# An antibody Fv against a putative Se/S carrier domain

The surface covered by the starting antibody runs along a helix, into the loop that follows it, and out to a neighboring helix and a strand. It mixes positively charged side chains with hydrophobic patches, and it belongs to a putative Se/S carrier protein-like domain-containing protein from Bacillota.

Target sequence: MREFFVAFRSRAEAVRFYEDLSSYAISCKLINTPSSAKVGCGLSVKLFAKDMQQAKIVLQRGRYSSAIGFYYFGTNGSAIRL

Starting Fv: VH: QVQLVQSGAEVKKPGSSVKVSCKASGGSLKNYLLSWVRQAPGQGLEWMGWIVPITGLKNYAQKFQGRVIITADESSNTAYMELNSLKSEDTAVYYCAKEIGFDPDPGLEISDGAFDIWGQGTMVTVSS VL: DIVLTQTPLSLPVSLGDQASISCRSSQSLLDSNGDNNLHWYLQKPGQSPKLLIYKASNRFSGVPDRFSGSGSGTDFTLKISRVEAEDLGVYFCSQDSSSHTITFGAGTKLELK

This is the structural model for those sequences.
């Protein structure tokens, strides 16, 4: 099943997003932001692509000012920005 | 122009259930975030929960968790609020309302969070 | 839950008066984007609420410019520069900060002396 992640500048916001998604029973994991995303050290939240629309709605409602963008993993495992 | 039209007034006995409908016209329900808000006679407003019909994502106020069921039917362009185990304290006008600036497929933009369109209200009276 | 306290609960006025209604929040409503997530509604007798002001100070489309909102953080004010008969009714503040929940103030009844 295809996965994506949302990168954050704020570790606190990444944790809050993980907690908010979990409260809606949306399967997700906290991960270290892949270095290939080239957005520095930080946390990201990884989700299944089938839940992307729900994740975007949760982002819109939760006012995550440090959210950087949405990323997929390429065939070599490198982060690709959407 | 968007309108929300609700079902008619109801009289219910304690312990029963009520299901209020909210039909959208002039727009597609799937594009909204819809809230249900009630107002007891002479009292203030009390938020009950919201639904995003296109995904089924929903959130209930803790006070109503376990008694309220909010649903939406895209084919009829209608949302529903069902309140179970009715008590006399549930006598109120029930409103549906949609959120301004909600985007059903957003990027990183942030919603404005206010209700710009309200239904006309549905009076539910719970008496023995 | 975030509690919104409105004062006064009743505000008697004469037409043409300036009116001022306060809403105080138990927690800051200022988000990390610099927006205050506080909104104002008017409910006229027998009608649904109508949006006046969103995000503390933005007038909704069609709302006369005699209505203005101000404040930040925990203290917010709605002002009406010259009250007209159509302005009578109950004013509510509401919040939808980052908690995914929504609460309302108890209301302020604007009424003729």
């Amino acid at each position: 099943m295809r996965e994506f992640f949302v990168a954050f500048r704020s570790r606190a916001e990444a944790v809050r997003f993980y907690e908010d998604l979990s409260s809606y029973a949306i399967s997700c994991k906290l991960i270290n932001t892949p270095s290939s995303a080239k957005v520095g050290c930080g946390l990201s939240v990884k989700l299944f692509a089938k839940d992307m629309q729900q994740a975007k709605i949760v982002l819109q409602r939760g006012r995550y000012s440090s959210a950087i963008g949405f990323y997929y993993f390429g065939t070599n495992g490198s982060a690709i920005r959407l | 122009q968007v309108q929300l039209v609700q079902s008619g007034a109801e009289v219910k006995k304690p312990g029963s259930s009520v299901k209020v409908s909210c039909k959208a016209s002039g727009g597609s329900l799937k594009n909204y975030l819809l809230s249900w808000v009630r107002q007891a006679p002479g009292q203030g407003l009390e938020w009950m929960g919201w639904i995003v019909p296109i995904t089924g994502l929903k959130n209930y106020a803790q006070k109503f968790q376990g008694r309220v069921i909010i649903t939406a039917d895209e084919s009829s362009n209608t949302a529903y609020m069902e309140l179970n185990s009715l008590k006399s304290e549930d006598t109120a006008v029930y409103y549906c309302a949609k959120e301004i600036g909600f985007d059903p497929d957003p990027g990183l933009e942030i919603s404005d969070g206010a209700f710009d369109i309200w239904g006309q209200g549905t009076m539910v009276t719970v008496s023995s | 839950d975030i509690v919104l306290t409105q004062t006064p609960l009743s505000l008697p006025v004469s037409l043409g008066d300036q009116a001022s209604i306060s809403c105080r929040s138990s927690q800051s409503l200022l988000d990390s984007n610099g927006d205050n997530n506080l909104h104002w509604y008017l409910q006229k007798p027998g009608q649904s609420p109508k949006l006046l002001i969103y995000k503390a100070s933005n007038r909704f489309s069609g709302v006369p410019d005699r209505f203005s909102g101000s404040g930040s953080g925990t203290d917010f004010t709605l002002k009406i520069s010259r009250v007209e008969a159509e302005d009578l009714g109950v004013y509510f503040c509401s919040q939808d900060s980052s908690s995914h929940t929504i609460t309302f103030g108890a209301g302020t009844k604007l009424e003729l002396k």

All structures and binding effects here come from computation rather than measurement. Heavy-chain residues carry the prefix H:, light-chain residues carry L:, and residues without a prefix belong to the target. Numbering is sequential along each chain, not by an antibody scheme. Each candidate is made from the best design so far, called the parent, and is compared with it. Substitutions carry forward only when a candidate becomes the parent.

## Around R63 and Q60

In CDR-L1, L:D31 forms a salt bridge with R63 and L:S32 hydrogen-bonds to S65. L:D96 in CDR-L3 also pairs with R63. What do L:D31N, L:S32T and L:D96E do together?

Result: Predicted affinity decreases sharply, and the complex cannot be modelled reliably. One charge facing the arginine is removed and another moves outward, which may spoil the pairing, although the threonine could also contribute.

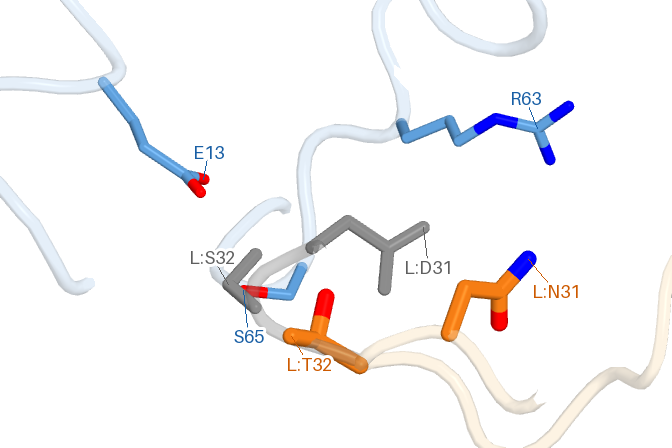
L:S32T and L:D31N near E13, R63 and S65, with old side chains in gray, new ones in orange and target residues in blue. In every panel, a dashed line is a polar contact in that particular model; a bond that most other predictions lack is treated as absent in the text.

In CDR-H3, H:F102 rests on I57 and Q60, H:D103 makes a backbone hydrogen bond to Q60, and H:P106 lies against K56, I57 and Q60. How does a candidate with H:F102L, H:D103S and H:P106T fare?

Result: It is predicted to bind much more weakly, with no dependable placement. Three changes in one short stretch may alter how the loop meets the helix.

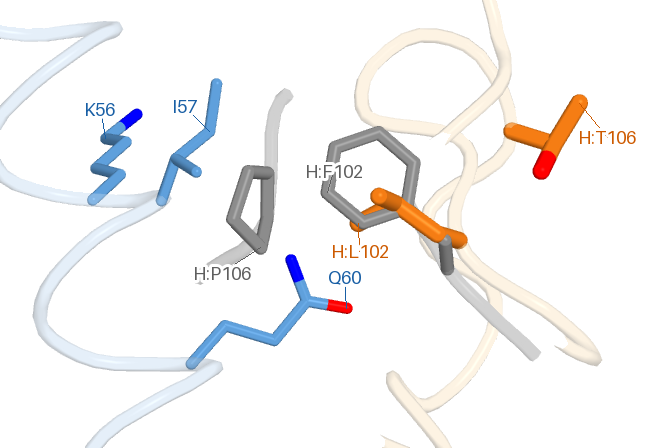
H:F102L and H:P106T laid onto the parent's pose, with K56, I57 and Q60.

What if H:F102Q replaces the ring on I57 and Q60, while L:D31E and L:D96Q replace the aspartates paired with R63?

Result: This candidate is expected to be a weaker binder, and its position is uncertain. Glutamine is less hydrophobic than phenylalanine and lacks aspartate's charge, so either site could suffer.

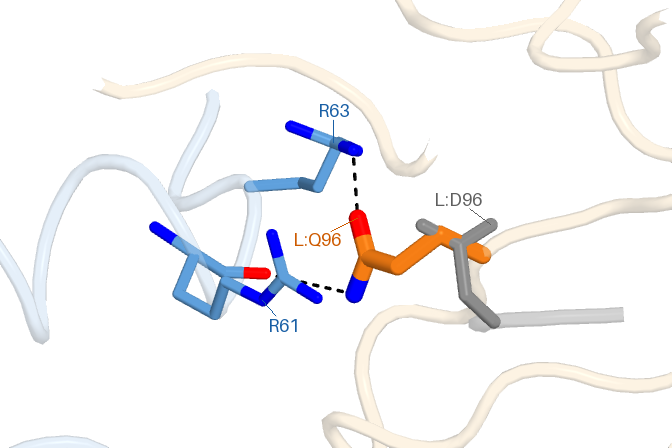
L:D96Q with R61 and R63.

## Along the helix from Q53 to R61

H:L33 in CDR-H1 leans on R61. In CDR-H3, H:G101 grazes Q60 and H:G107 grazes K56 and F70. What follows from H:L33Y, H:G101Y and H:G107Q?

Result: The set is predicted to destabilize the complex severely, and no trustworthy arrangement emerges. All three side chains grow, so crowding is plausible, as is a loss of the backbone freedom that glycine allows.

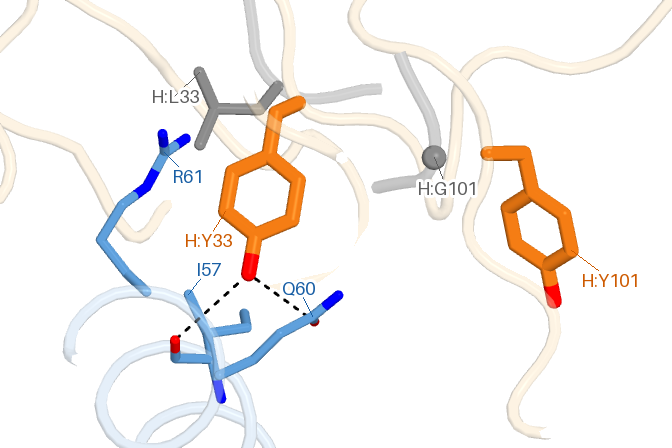
H:L33Y and H:G101Y with I57, Q60 and R61.

H:G101 lies near Q60, H:P106 covers K56, I57 and Q60, and L:S32 bonds to S65. What is the effect of H:G101E, H:P106W and L:S32Q?

Result: Predicted affinity decreases steeply, leaving the new contacts unknown. Tryptophan may be too large for the proline's place on the helix, but it is not tested alone.

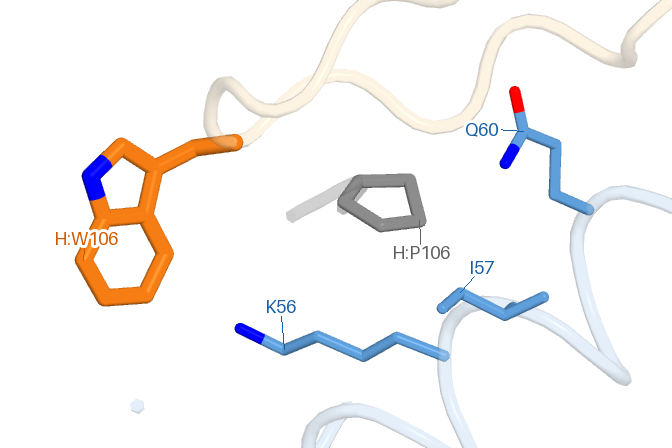
H:P106W laid onto the parent's pose, with K56, I57 and Q60.

H:D105 in CDR-H3 forms a salt bridge with K56. What does H:D105K do by itself?

Result: The candidate is predicted to bind far more weakly and cannot be placed with confidence. The new lysine probably repels K56. Reversing a charge does more than remove it, so this does not show that the salt bridge itself is needed.

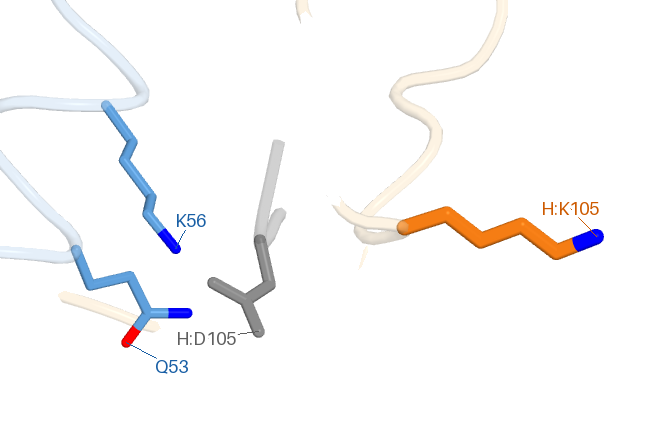
H:D105K laid onto the parent's pose, with Q53 and K56.

## The Y24 patch and the base of CDR-H3

H:L57 in CDR-H2 sits on Y24 and I57. In CDR-H3, H:I110 lies against R63, and H:S111 touches Q60 and shares a backbone-to-backbone hydrogen bond with it. What comes of H:L57M, H:I110P and H:S111A?

Result: Predicted affinity increases, and this candidate becomes the parent. The methionine keeps the leucine's contacts and adds Q54, the proline stays on R63, and the alanine keeps the backbone bond, which needs no hydroxyl. L:H100 loses some contact with D20 and Y24. Proline may stiffen the loop in a useful shape, but the credit cannot be divided.

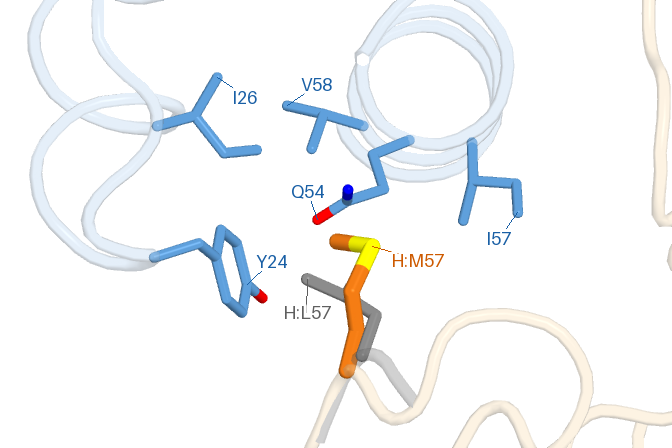
H:L57M with Y24, I26, Q54, I57 and V58.

H:P106 still covers K56, I57 and Q60, L:N33 in CDR-L1 touches S65, and L:D96 pairs with R63. How does the complex respond to H:P106R, L:N33L and L:D96W?

Result: A much weaker binder is expected, with no reliable model of the complex. An arginine near K56 and a bulky neutral ring in place of a partner for R63 are both plausible causes.

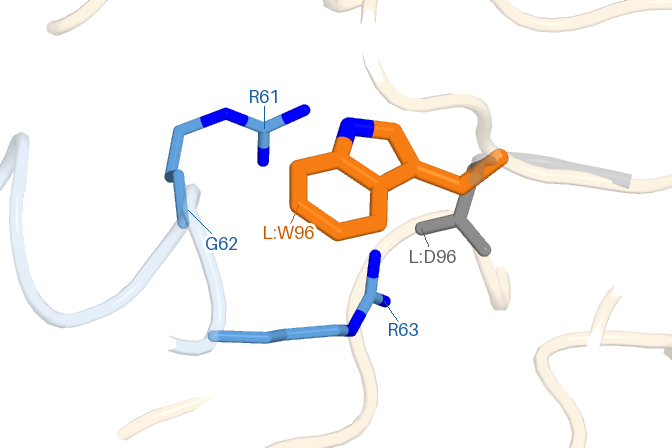
L:D96W laid onto the parent's pose, with R61, G62 and R63.

H:D112 in CDR-H3 only brushes R63. What happens with H:D112S alone?

Result: The substitution is predicted to stabilize the complex, and it joins the parent. The serine also just brushes R63, so the contacts do not explain the gain. An acid near an arginine is not automatically useful.

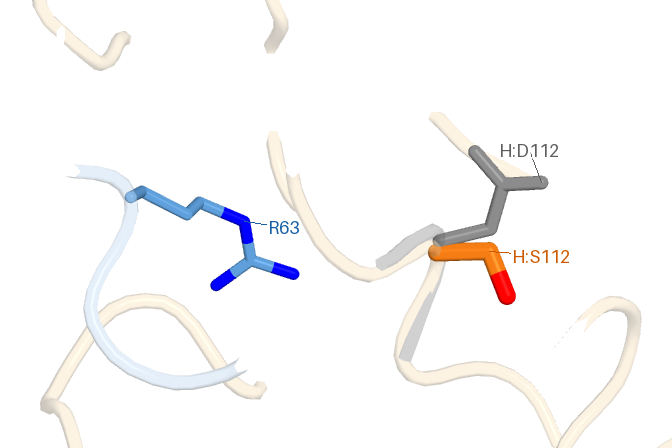
H:D112S with R63.

## The CDR-H3 tip and its neighbors

What does H:P106S alone do to the site where proline meets K56, I57 and Q60?

Result: Predicted affinity is about unchanged, so the parent keeps its proline. The serine hydrogen-bonds to Q60, and H:T55 and H:P104 gain contact with I57. H:D105 trades its K56 salt bridge for a hydrogen bond to Q53, while H:P104 loses its backbone bond to Q53. Gains and losses appear to cancel, which suggests that neither the proline nor the bridge is essential.

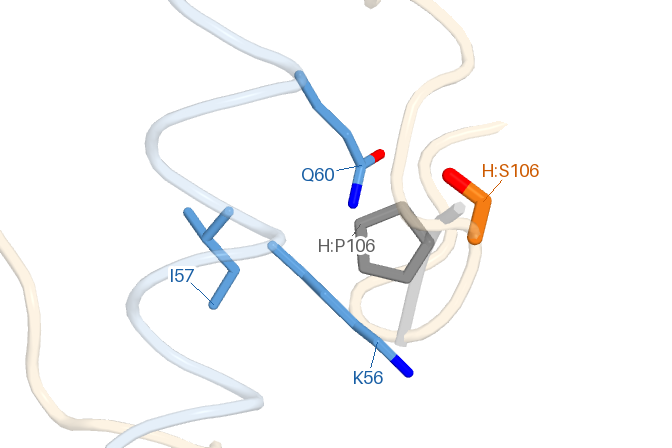
H:P106S with K56, I57 and Q60.

H:M57 spans Y24, Q54 and I57, H:G107 just reaches F70, and L:N33 touches S65. Where do H:M57W, H:G107W and L:N33Q lead?

Result: They are predicted to destabilize the complex greatly, and its geometry is left uncertain. The two tryptophans may need more room than these sites offer.

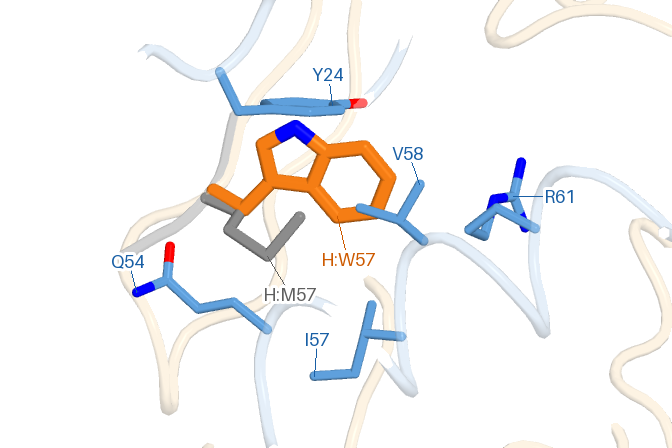
H:M57W laid onto the parent's pose, with Y24, Q54, I57, V58 and R61.

H:I54 in CDR-H2 skims Q53, H:P110 rests on R63, and L:H100 in CDR-L3 lies against Y24 and hydrogen-bonds to it. What about H:I54L, H:P110N and L:H100N?

Result: Predicted affinity decreases by a wide margin, without a dependable structure to inspect. The two asparagines remove proline's rigidity and histidine's ring, and either loss could matter.

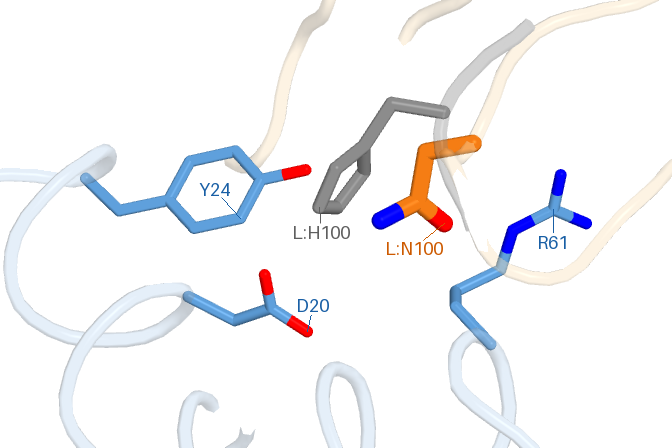
L:H100N laid onto the parent's pose, with D20, Y24 and R61.

In CDR-H3, H:P104 makes a backbone hydrogen bond to Q53 and H:P106 covers K56, I57 and Q60. L:S99 in CDR-L3 lightly touches D20 and R61. What do H:P104V, H:P106S and L:S99G do in combination?

Result: The candidate is predicted to bind more tightly and takes over as the parent. The valine settles on Q53 and I57 and makes a backbone hydrogen bond to Q60, while the serine and glycine make only slight contact. H:T55 reaches I57, H:M57 reaches V58 and H:L108 reaches L59. The K56 salt bridge disappears, as does the packing of H:F102 on I57 and H:A111 on Q60.

Since H:P106S alone is neutral, the gain probably involves one or both of the other substitutions. The valine's fit on the helix is a plausible source, but no candidate isolates it.

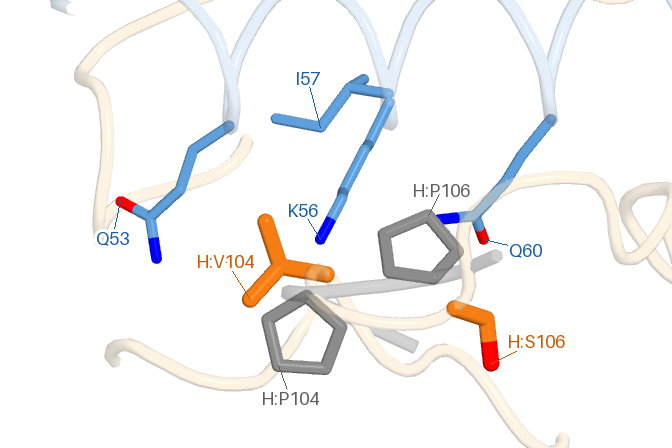
H:P104V and H:P106S with Q53, K56, I57 and Q60.

H:M57 now touches Y24, Q54, I57 and V58. Does restoring leucine with H:M57L matter?

Result: Predicted affinity holds about level, and the parent keeps methionine. Leucine covers only Y24 and I57, while H:T55 regains a backbone hydrogen bond to Q54. Either hydrophobic side chain seems to serve, hinting that the earlier gain owes more to H:I110P, H:S111A or both.

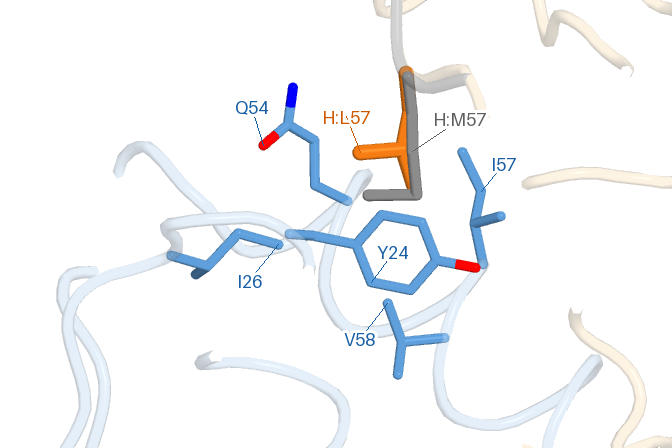
H:M57L with Y24, I26, Q54, I57 and V58.

H:V104 sits on Q53 and I57 with a backbone bond to Q60, H:S106 grazes Q60, and H:P110 rests on R63. What changes with H:V104I, H:S106L and H:P110E?

Result: This is expected to be a far weaker binder. The new side chains touch much the same residues, but the bond from H:104 to Q60 is gone, and the glutamate forms no salt bridge with R63. H:A111 leaves R61, L:N33 leaves S65, and L:S32 exchanges a bond to E13 for one to the R63 backbone. A shift in the loop's shape could account for such scattered changes.

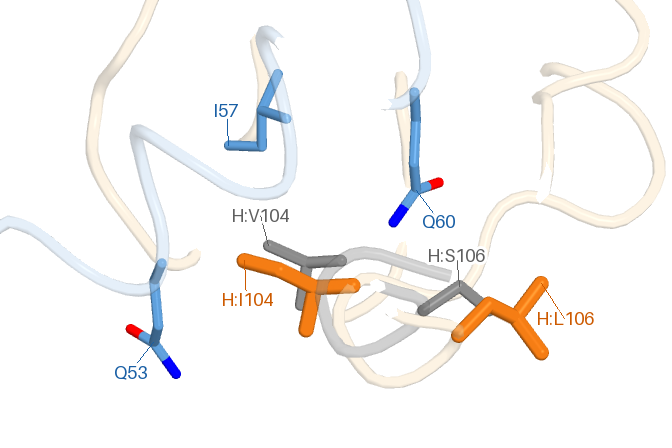
H:V104I and H:S106L with Q53, I57 and Q60.

## The edge at F70

H:G107 makes glancing contact with K56, L59, Q60 and F70. What does H:G107R do alone?

Result: Predicted affinity decreases. The arginine lies on F70 and the target's terminal L82 and hydrogen-bonds to the L82 backbone, and L:S32 gains a bond to the R63 backbone. However, H:V104 loses its bond to Q60. Fitting a side chain here may distort the loop by more than the new contacts repay.

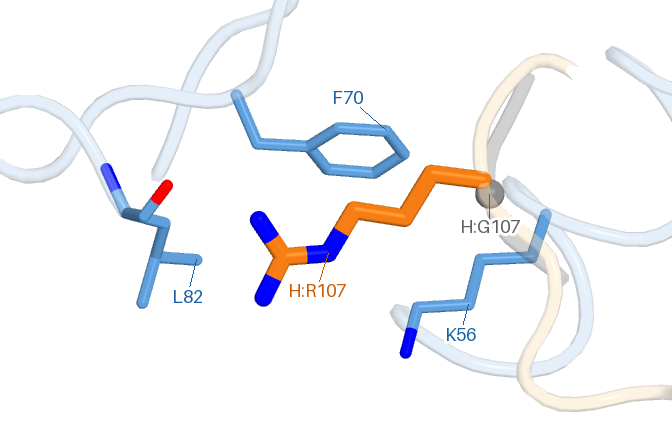
H:G107R with K56, F70 and L82.

H:F102 now only skims I57, Q60 and R61, H:G107 lies lightly against the helix and F70, and H:L108 nestles among L59, A67 and F70. What is the outcome of H:F102Y, H:G107L and H:L108R?

Result: The candidate is predicted to bind much more weakly. The tyrosine hydrogen-bonds to Q60 and the new leucine touches F70, but the arginine gives up the hydrophobic patch and sits near the like charge of R81. H:V104 again loses its Q60 bond, and H:P110 comes off R63. Lost packing, repulsion and the missing glycine may all contribute.

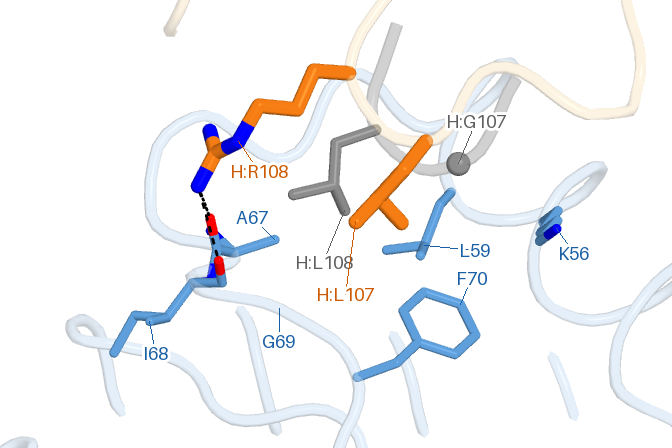
H:L108R and H:G107L with K56, L59, A67, I68, G69 and F70.

## The interface as a whole

The best design carries H:L57M, H:P104V, H:P106S, H:I110P, H:S111A, H:D112S and L:S99G. It is predicted to bind far more tightly than the starting Fv, and its interface is modelled with confidence.

Final Fv: VH: QVQLVQSGAEVKKPGSSVKVSCKASGGSLKNYLLSWVRQAPGQGLEWMGWIVPITGMKNYAQKFQGRVIITADESSNTAYMELNSLKSEDTAVYYCAKEIGFDVDSGLEPASGAFDIWGQGTMVTVSS VL: DIVLTQTPLSLPVSLGDQASISCRSSQSLLDSNGDNNLHWYLQKPGQSPKLLIYKASNRFSGVPDRFSGSGSGTDFTLKISRVEAEDLGVYFCSQDSSGHTITFGAGTKLELK

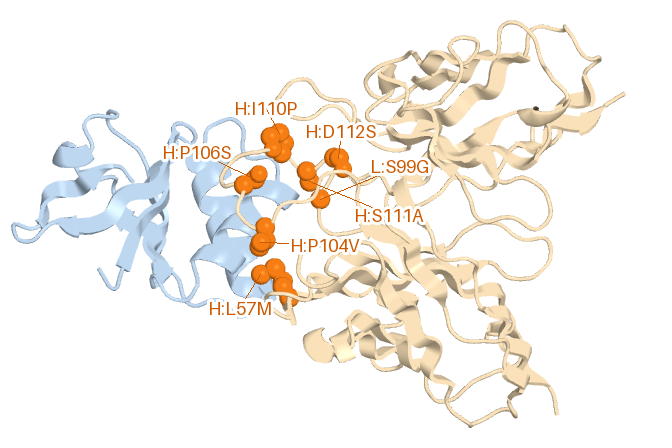
The whole final complex, with the target in pale blue, the binder in pale orange and side chains that differ from the start as orange spheres.

The predictions favor modest hydrophobic side chains on the target's exposed patches: methionine or leucine at H:57 over Y24 and I57, valine at H:104 on Q53 and I57, and leucine at H:108 among L59, A67 and F70. H:W50 and L:H100 supply rings against Y24. Q60 is held through backbone hydrogen bonds from H:D103, H:V104 and H:A111, so loop shape appears to matter. The favored loop has glycine at H:107, proline at H:110, serine at H:112, and either serine or proline at H:106.

The two arginines are met by acids, R61 by H:E99 and R63 by L:D96, with L:N37 also hydrogen-bonding to R63. L:S32 offers a small polar group to E13 and S65. Many of these positions are changed only in groups or not at all, so their individual importance is less certain.

The predictions argue against a positive charge at H:105 and against arginine at H:107. Less directly, they disfavor a charge in the F70 patch, bulky residues crowded along the helix, and replacing L:D96. New contacts are not expected to help if they cost CDR-H3 its hold on Q60.